Designing a nanobody against a DUF1492 protein

The target is a DUF1492 domain-containing protein from Eubacteriales: MDIKEYLNQIQRYEKVINNKLEEIEHLKLLATSISASAYGIERVQTSGSQDKIGDTIAKLVDAQRELADNVVELMDKKQKLIDVIESVKNPQYYDFLYKRYIEGKKLTVIADEMEYSEEYIKQFHGRAVNYVKEMLNFKS

The starting nanobody, numbered sequentially rather than by an antibody scheme, is: DVQLVESGGGLVQPGGSLRLSCAASESISGIPIMAWYRQGPGEQRELVAVIVRDSITLYADSVKGRFTISRDNAKNMVYLLMSNLRPEDTAVYYCNRGGGNPWGQGTQVTVSS

Structure prediction before any mutation:
């Protein structure tokens, strides 16, 4: 596993979760629209309308289950990454890595908070990542 | 930078109920995941319940059907309603945004047999 992939896994999983949340909201809206249409044809329901409602609800249930699995996995990966960062003895590396990979802040924001220049934060970033790579014995 | 303050713990008999509260120092409406953890004496902190946005909830098997997590984004609150409490639920309970510093002081729940 590449060190960059390892350190960015929280941000990657958060994107997956956000996309799944958007899918769930879309499916909820669709289910409401199908139900309203079926209600507007209230005197005779066709099997087609019930099949569409059932299919949409099944997709919604599946999407919610997938979200639950993704959230559990994210929380586990986040805790494991935090444990790694907590083992960093250099206080400046610790602070930077936490801000960057747990809090998801951009380098310019971190530079302002740590009172570093943009040029220095880029060099600092490389050193902090290399420190973790060596600490964990990652293959390059 | 969101600070979380837990409250509502106490001493309760088996079968009793408690409602834990978690007050956030900042808006939580943009935070998709909020969770409750607990830590018993000499144990590691364990996940108890998770809420994703306003509606999707997950529970540890040991508390399913007895505990209910909810959130009120307007009040910046997260709640844990605990019902049918058992002695093994005795722990310090913590609210968090998915495991990470800072952790609050927590709130002690003691279920005395």
């Amino acid at each position: 596993m590449d060190i960059k992939e390892y350190l960015n896994q929280i941000q990657r999983y958060e994107k997956v979760i956000n996309n799944k949340l958007e899918e769930i909201e879309h499916l909820k809206l669709l289910a409401t629209s199908i139900s309203a249409s079926a209600y507007g044809i209230e005197r005779v329901q066709t099997s087609g309308s019930q099949d569409k409602i059932g299919d949409t609800i099944a997709k919604l249930v599946d999407a919610q289950r997938e979200l639950a699995d993704n959230v559990v996995e994210l929380m586990d990966k986040k805790q494991k990454l935090i444990d790694v960062i907590e083992s960093v003895k250099n206080p400046q590396y610790y602070d930077f890595l936490y801000k960057r990979y747990i809090e998801g802040k951009k380098l310019t924001v971190i530079a302002d908070e740590m009172e570093y220049s943009e040029e220095y934060i880029k060099q600092f970033h490389g050193r902090a990542v290399n420190y973790v790579k060596e600490m964990l014995n990652f293959k390059s | 930078d969101v600070q979380l303050v837990e409250s509502g713990g106490g001493l309760v008999q088996p079968g009793g109920s408690l409602r834990l509260s978690c007050a956030a120092s900042e808006s939580i409406s943009g935070i998709p995941i909020m969770a409750w953890y607990r830590q018993g004496p000499g144990e590691q902190r364990e996940l108890v319940a998770v809420i994703v946005r306003d509606s999707i909830t997950l529970y540890a098997d040991s508390v399913k059907g007895r505990f209910t997590i909810s959130r009120d984004n307007a009040k910046n609150m997260v709640y844990l309603l605990m019902s049918n409490l058992r002695p093994e639920d005795t722990a310090v309970y913590y609210c968090n945004r998915g495991g990470g510093n800072p952790w609050g002081q927590g709130t002690q729940v003691t279920v005395s047999s």

All structures and binding effects here are computed predictions that only experiments could confirm.

Problem: The starting nanobody has no reliably modelled position on the target. What happens with V52L in its CDR2 loop and G98L in CDR3?

Solution: Predicted binding is weaker, so the start remains the parent. The variant cannot be placed reliably either, leaving no contacts to explain the result.

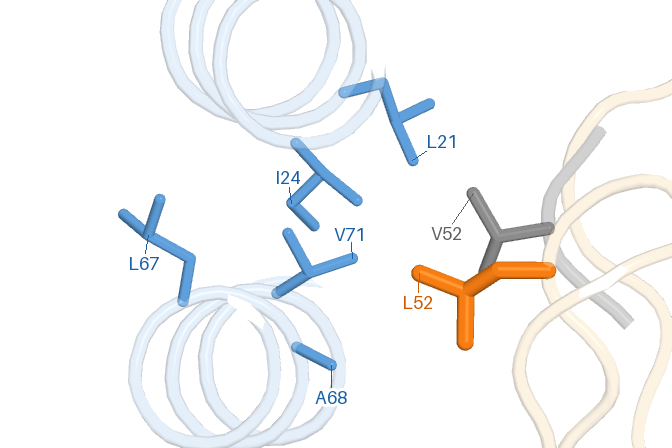
V52L with target Leu21, Leu67 and Val71, showing the old side chain in gray, the new in orange and target residues in blue. Each close-up shows one of several predicted models, with close polar atoms joined by dashes; the text follows the consensus of the predictions, so the two can differ.

Problem: What if G98W and G100I replace two CDR3 glycines, whose contacts are unknown, with large hydrophobic residues?

Solution: Predicted binding is about the same, and neither mutation is kept. Trp98 does lie against target Ile17, Leu74, Met75 and Lys78, and Ile100 against target Lys78, Tyr98 and Ile102, but new contacts need not bring a net gain.

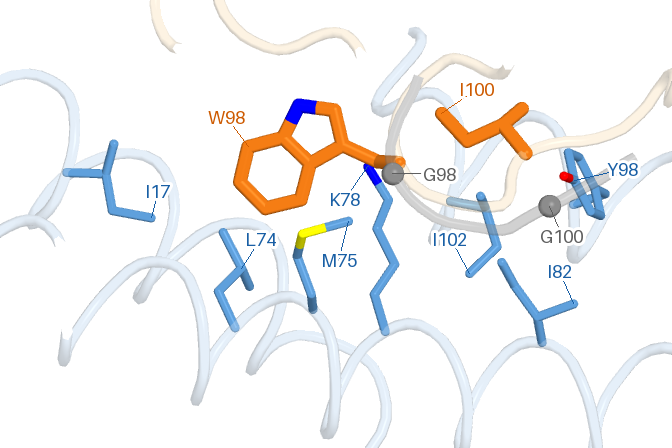
G98W and G100I with target Ile17, Leu74, Met75, Lys78, Tyr98 and Ile102.

Problem: Still without contacts to go on, how does the parent respond to P32K in CDR1 and L58I in CDR2?

Solution: This variant is predicted to bind far better and becomes the parent. Lys32 touches and hydrogen-bonds to target Asn18, while Ile58 rests on target Ala68 and Val71. A polar anchor and a hydrophobic contact may together settle the nanobody onto the helices, though neither mutation can be credited alone.

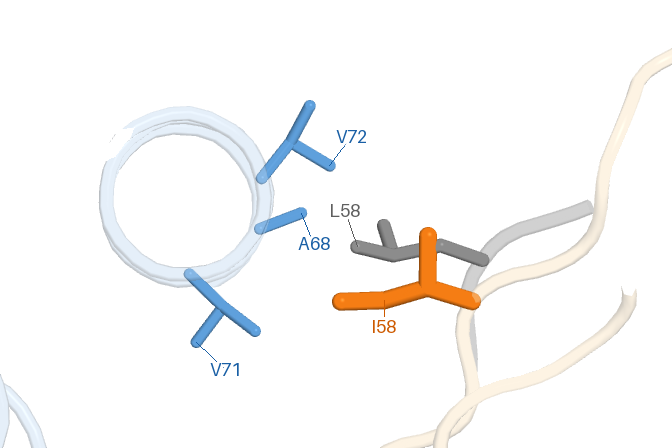
L58I with target Ala68, Val71 and Val72.

Problem: Ile56 in CDR2 sits against target Leu67, and Gly99 in CDR3 grazes target Gln79 and Ile82. What do I56P and G99L do?

Solution: Predicted binding is much weaker, and the parent stays. The nanobody loses its well-defined placement. Adding proline and removing glycine both restrict the backbone, so either could distort a loop.

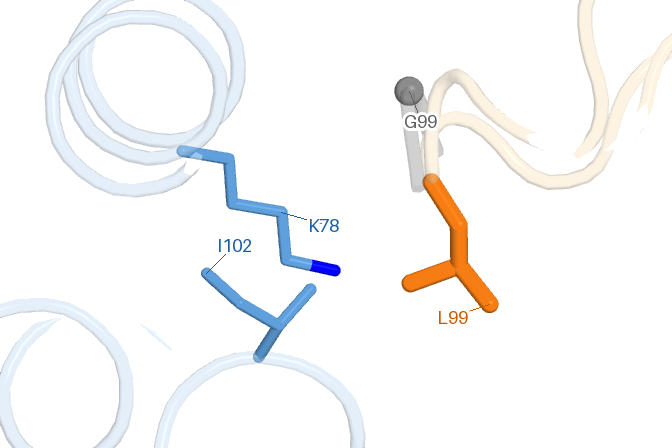
G99L with target Lys78 and Ile102.

Problem: Ser55 in CDR2 brushes target Lys28, while Gly98 lightly touches target Met75 and Lys78. How do S55H and G98L fare?

Solution: The pair is predicted to bind far worse and is dropped. No reliable arrangement emerges, so crowding by the larger side chains is only a guess.

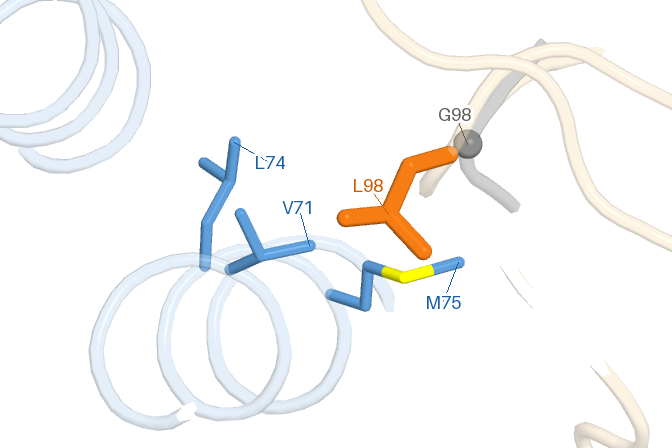
G98L, laid onto the parent's pose, with target Val71, Leu74 and Met75.

Problem: In CDR3, Arg97 just reaches target Lys78, and Gly100 skims target Lys78, Ile82 and Tyr98. What follows from R97K and G100I?

Solution: Predicted binding is stronger, and both mutations join the parent. Lys97 makes no lasting target contact, but Ile100 nestles against target Lys78 and Ile102, and the binder's Gly98 backbone gains a hydrogen bond to that lysine. Isoleucine plausibly suits this patch because much of a lysine side chain is hydrocarbon, although the step does not separate the mutations.

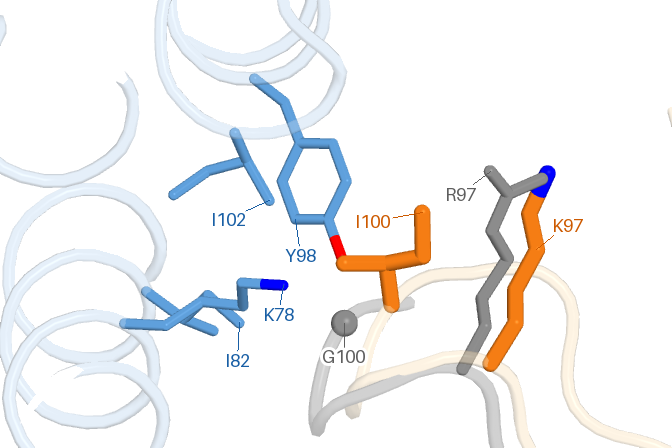
G100I and R97K with target Lys78, Ile82, Tyr98 and Ile102.

Problem: Gly98 now hydrogen-bonds to target Lys78 through its backbone. What does G98R do alone?

Solution: Predicted binding becomes much weaker, so glycine stays. Arg98 forms a salt bridge with target Glu14, but loses the backbone bond and puts positive charge near target Lys78. Those costs probably outweigh the bridge.

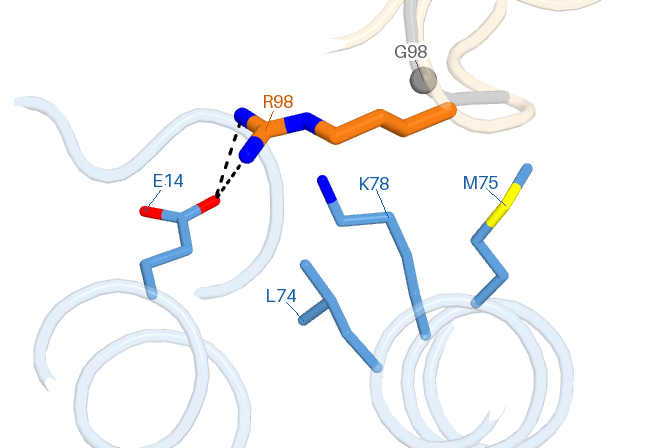
G98R with target Glu14, Leu74, Met75 and Lys78.

Problem: Val52 contacts target Leu21 and Val71, and Ile100 contacts target Lys78 and Ile102. What about V52M with I100A?

Solution: The variant is predicted to bind far worse and is discarded. Met52 keeps valine's partners and adds target Leu67, but the binder's Arg53 leaves target Leu21, and Ala100 only grazes the surface. Lost packing at 100, crowding at 52, or both may be responsible.

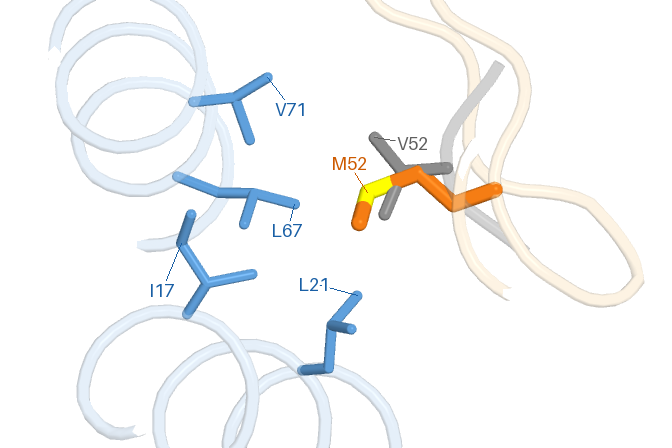
V52M with target Ile17, Leu21, Leu67 and Val71.

Problem: Ala35 in CDR1 scarcely meets target Met75, while Ile58 lies on target Ala68 and Val71. What is the effect of A35P and I58L?

Solution: Much weaker predicted binding leaves the parent in place. Pro35 makes the same faint contact, and Leu58 keeps target Ala68 but loses Val71. Isoleucine's branching may fit better, but proline could also strain the nanobody's fold.

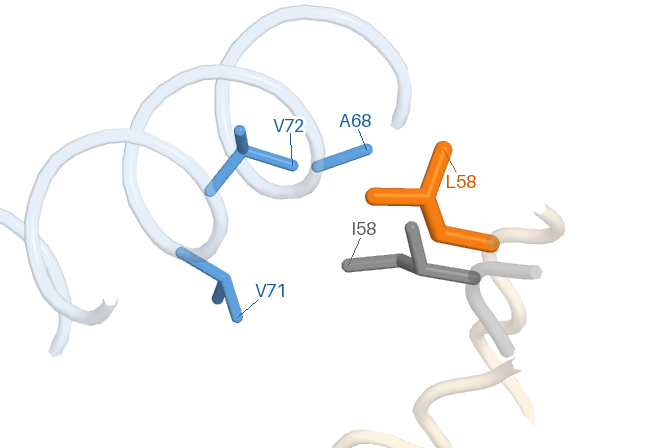
I58L with target Ala68, Val71 and Val72.

Problem: Val50 in CDR2 leans on target Met75, and Gly98 bonds to target Lys78. Where do V50G and G98T lead?

Solution: Predicted binding is essentially unchanged, and the parent is retained. Gly50 has no steady contact, while Thr98 touches target Met75 and Lys78 and hydrogen-bonds to the latter. A loss and a gain may cancel, or both may matter little.

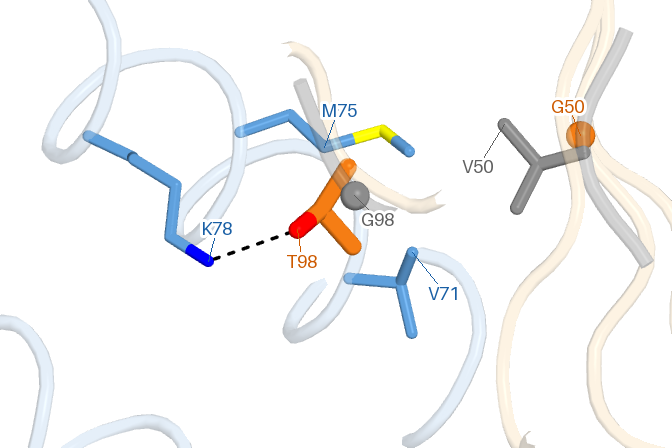
G98T and V50G with target Val71, Met75 and Lys78.

Problem: Arg53 in CDR2 rests against target Leu21, and Gly98 still bonds to target Lys78. What comes of R53G and G98E?

Solution: The variant is predicted to bind about as well as the parent and is not adopted. Gly53 loses its contact. Glu98 preserves the backbone bond but sits near the negative target Glu14, a repulsion that attraction to Lys78 might offset.

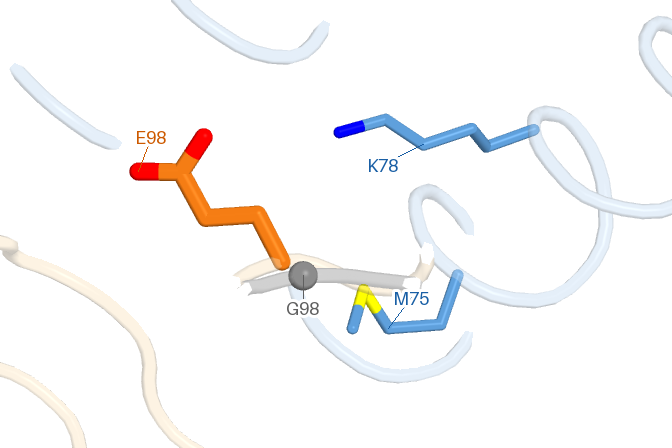
G98E with target Met75 and Lys78.

Problem: Asn101 in CDR3 lies against target Tyr98 and shares a backbone hydrogen bond with it. How does N101V compare?

Solution: It is predicted to bind worse and is set aside. Val101 keeps both interactions, so the contacts do not explain the drop.

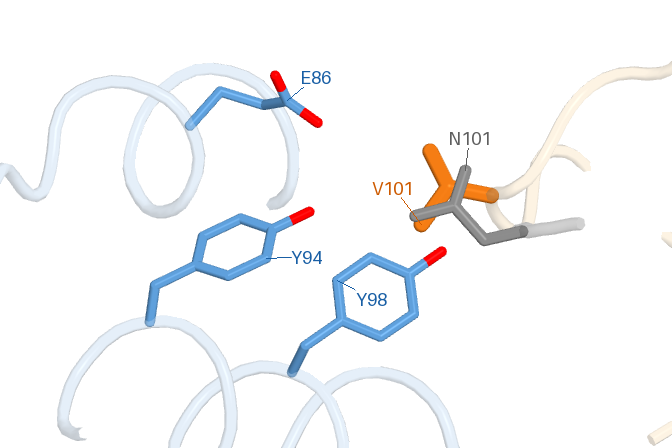
N101V with target Glu86, Tyr94 and Tyr98.

Problem: With Arg53 on target Leu21 and Gly98 bonded to target Lys78, what do R53K and G98Y change?

Solution: Predicted binding is weaker, and neither is kept. Lys53 still touches target Leu21. Tyr98 hydrogen-bonds to target Glu14 and covers Leu74, Met75 and Lys78, while the binder's Asn101 gains a hydrogen bond to target Glu86. However, the backbone bond at 98 disappears and Ile100 leaves target Ile102, suggesting an unfavorable shift of the loop.

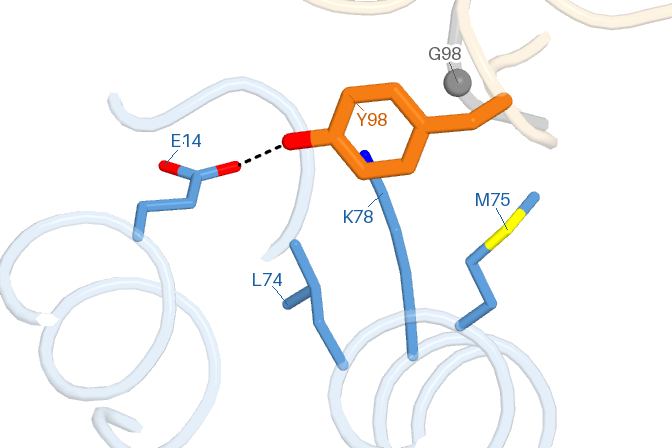
G98Y with target Glu14, Leu74, Met75 and Lys78.

Problem: The parent's Asn101 has its packing and backbone bond with target Tyr98. What does N101R do?

Solution: Predicted binding is far stronger, making this the new parent. Arg101 keeps both interactions, hydrogen-bonds to target Tyr94, and forms salt bridges with target Asp95 and Glu103. The binder's Ile56 also gains contact with target Gln64 and Ala68. Arginine's long reach and broad, positive tip appear to match this acidic patch.

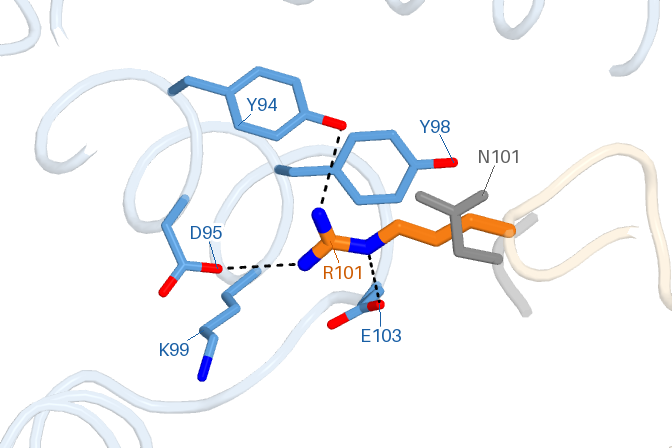
N101R with target Tyr94, Asp95, Tyr98 and Glu103.

Problem: Arg101 engages target Tyr94, Asp95, Tyr98 and Glu103. What if R101Y puts an aromatic ring there?

Solution: The design is predicted to bind far worse, so arginine remains. Tyr101 holds on to target Tyr98, touches Ile82 and hydrogen-bonds to Glu86, and the binder's Tyr37 meets target Met75. But the salt bridges and the bond to target Tyr94 vanish, along with some packing by the binder's Lys32 and Ile56. Neutral contacts seem a poor substitute for charge pairing here.

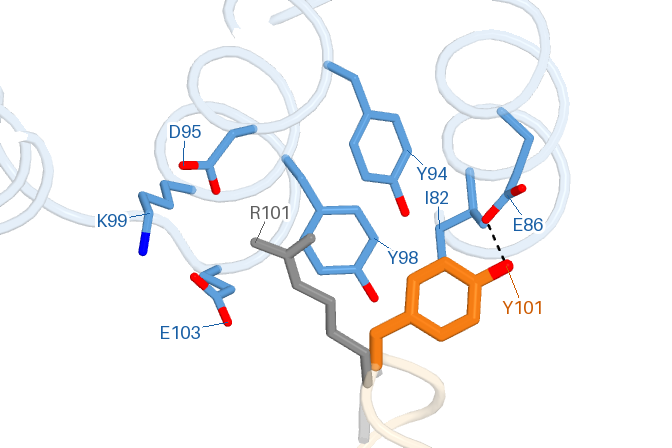
R101Y with target Ile82, Glu86, Tyr94, Asp95, Tyr98 and Glu103.

Problem: Arg101 pairs its charge with target Asp95 and Glu103. How does R101K, which is also positive, fare?

Solution: Predicted binding is weaker, and the parent stands. Lys101 retains the interactions with target Tyr94 and Tyr98 but forms neither salt bridge. Its shorter reach and smaller tip probably cannot span the patch.

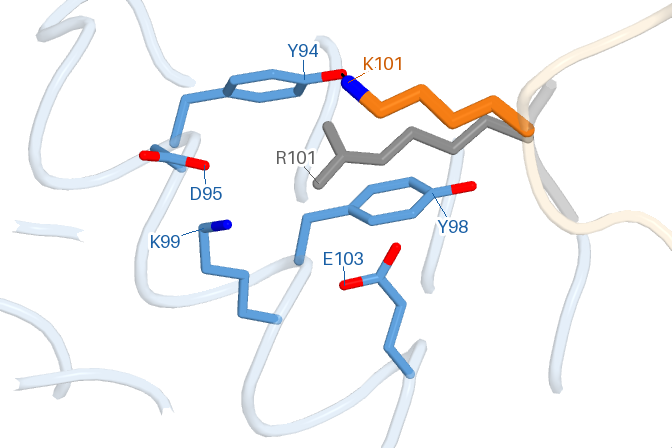
R101K with target Tyr94, Asp95, Tyr98 and Glu103.

The best design carries P32K, L58I, R97K, G100I and N101R. It has a confidently modelled interface and is predicted to bind far better than the start.

Its sequence is: DVQLVESGGGLVQPGGSLRLSCAASESISGIKIMAWYRQGPGEQRELVAVIVRDSITIYADSVKGRFTISRDNAKNMVYLLMSNLRPEDTAVYYCNKGGIRPWGQGTQVTVSS

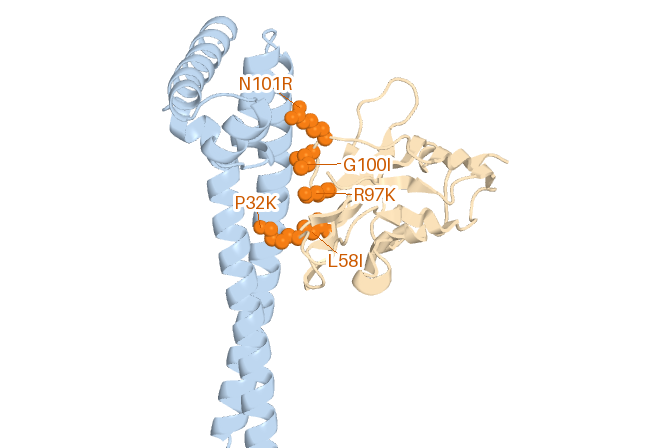
The final complex, with the target in pale blue, the binder in pale orange and side chains that differ from the start as orange spheres.

Against this target, the predictions favor hydrophobic packing flanked by polar anchors. The binder's Val52, Ile56 and Ile58 cover the helical surface around target Leu21, Leu67, Ala68 and Val71, while framework Leu47 meets target Met75. In the final model, Lys32 bonds to target Glu14 and Asn18, and Ile100 lies against target Lys78 and Ile102, though both arrived alongside other mutations. The clearest preference is for arginine at binder position 101, where it bridges target Asp95 and Glu103 and outperforms asparagine, valine, tyrosine and lysine.

The predictions also favor keeping glycine at binder position 98. Threonine and glutamate are tolerated there in paired mutations, but arginine beside target Lys78 is best avoided. Less certainly, because each came with a second mutation, they argue against proline at 35 or 56, larger side chains at 52, and alanine at 100.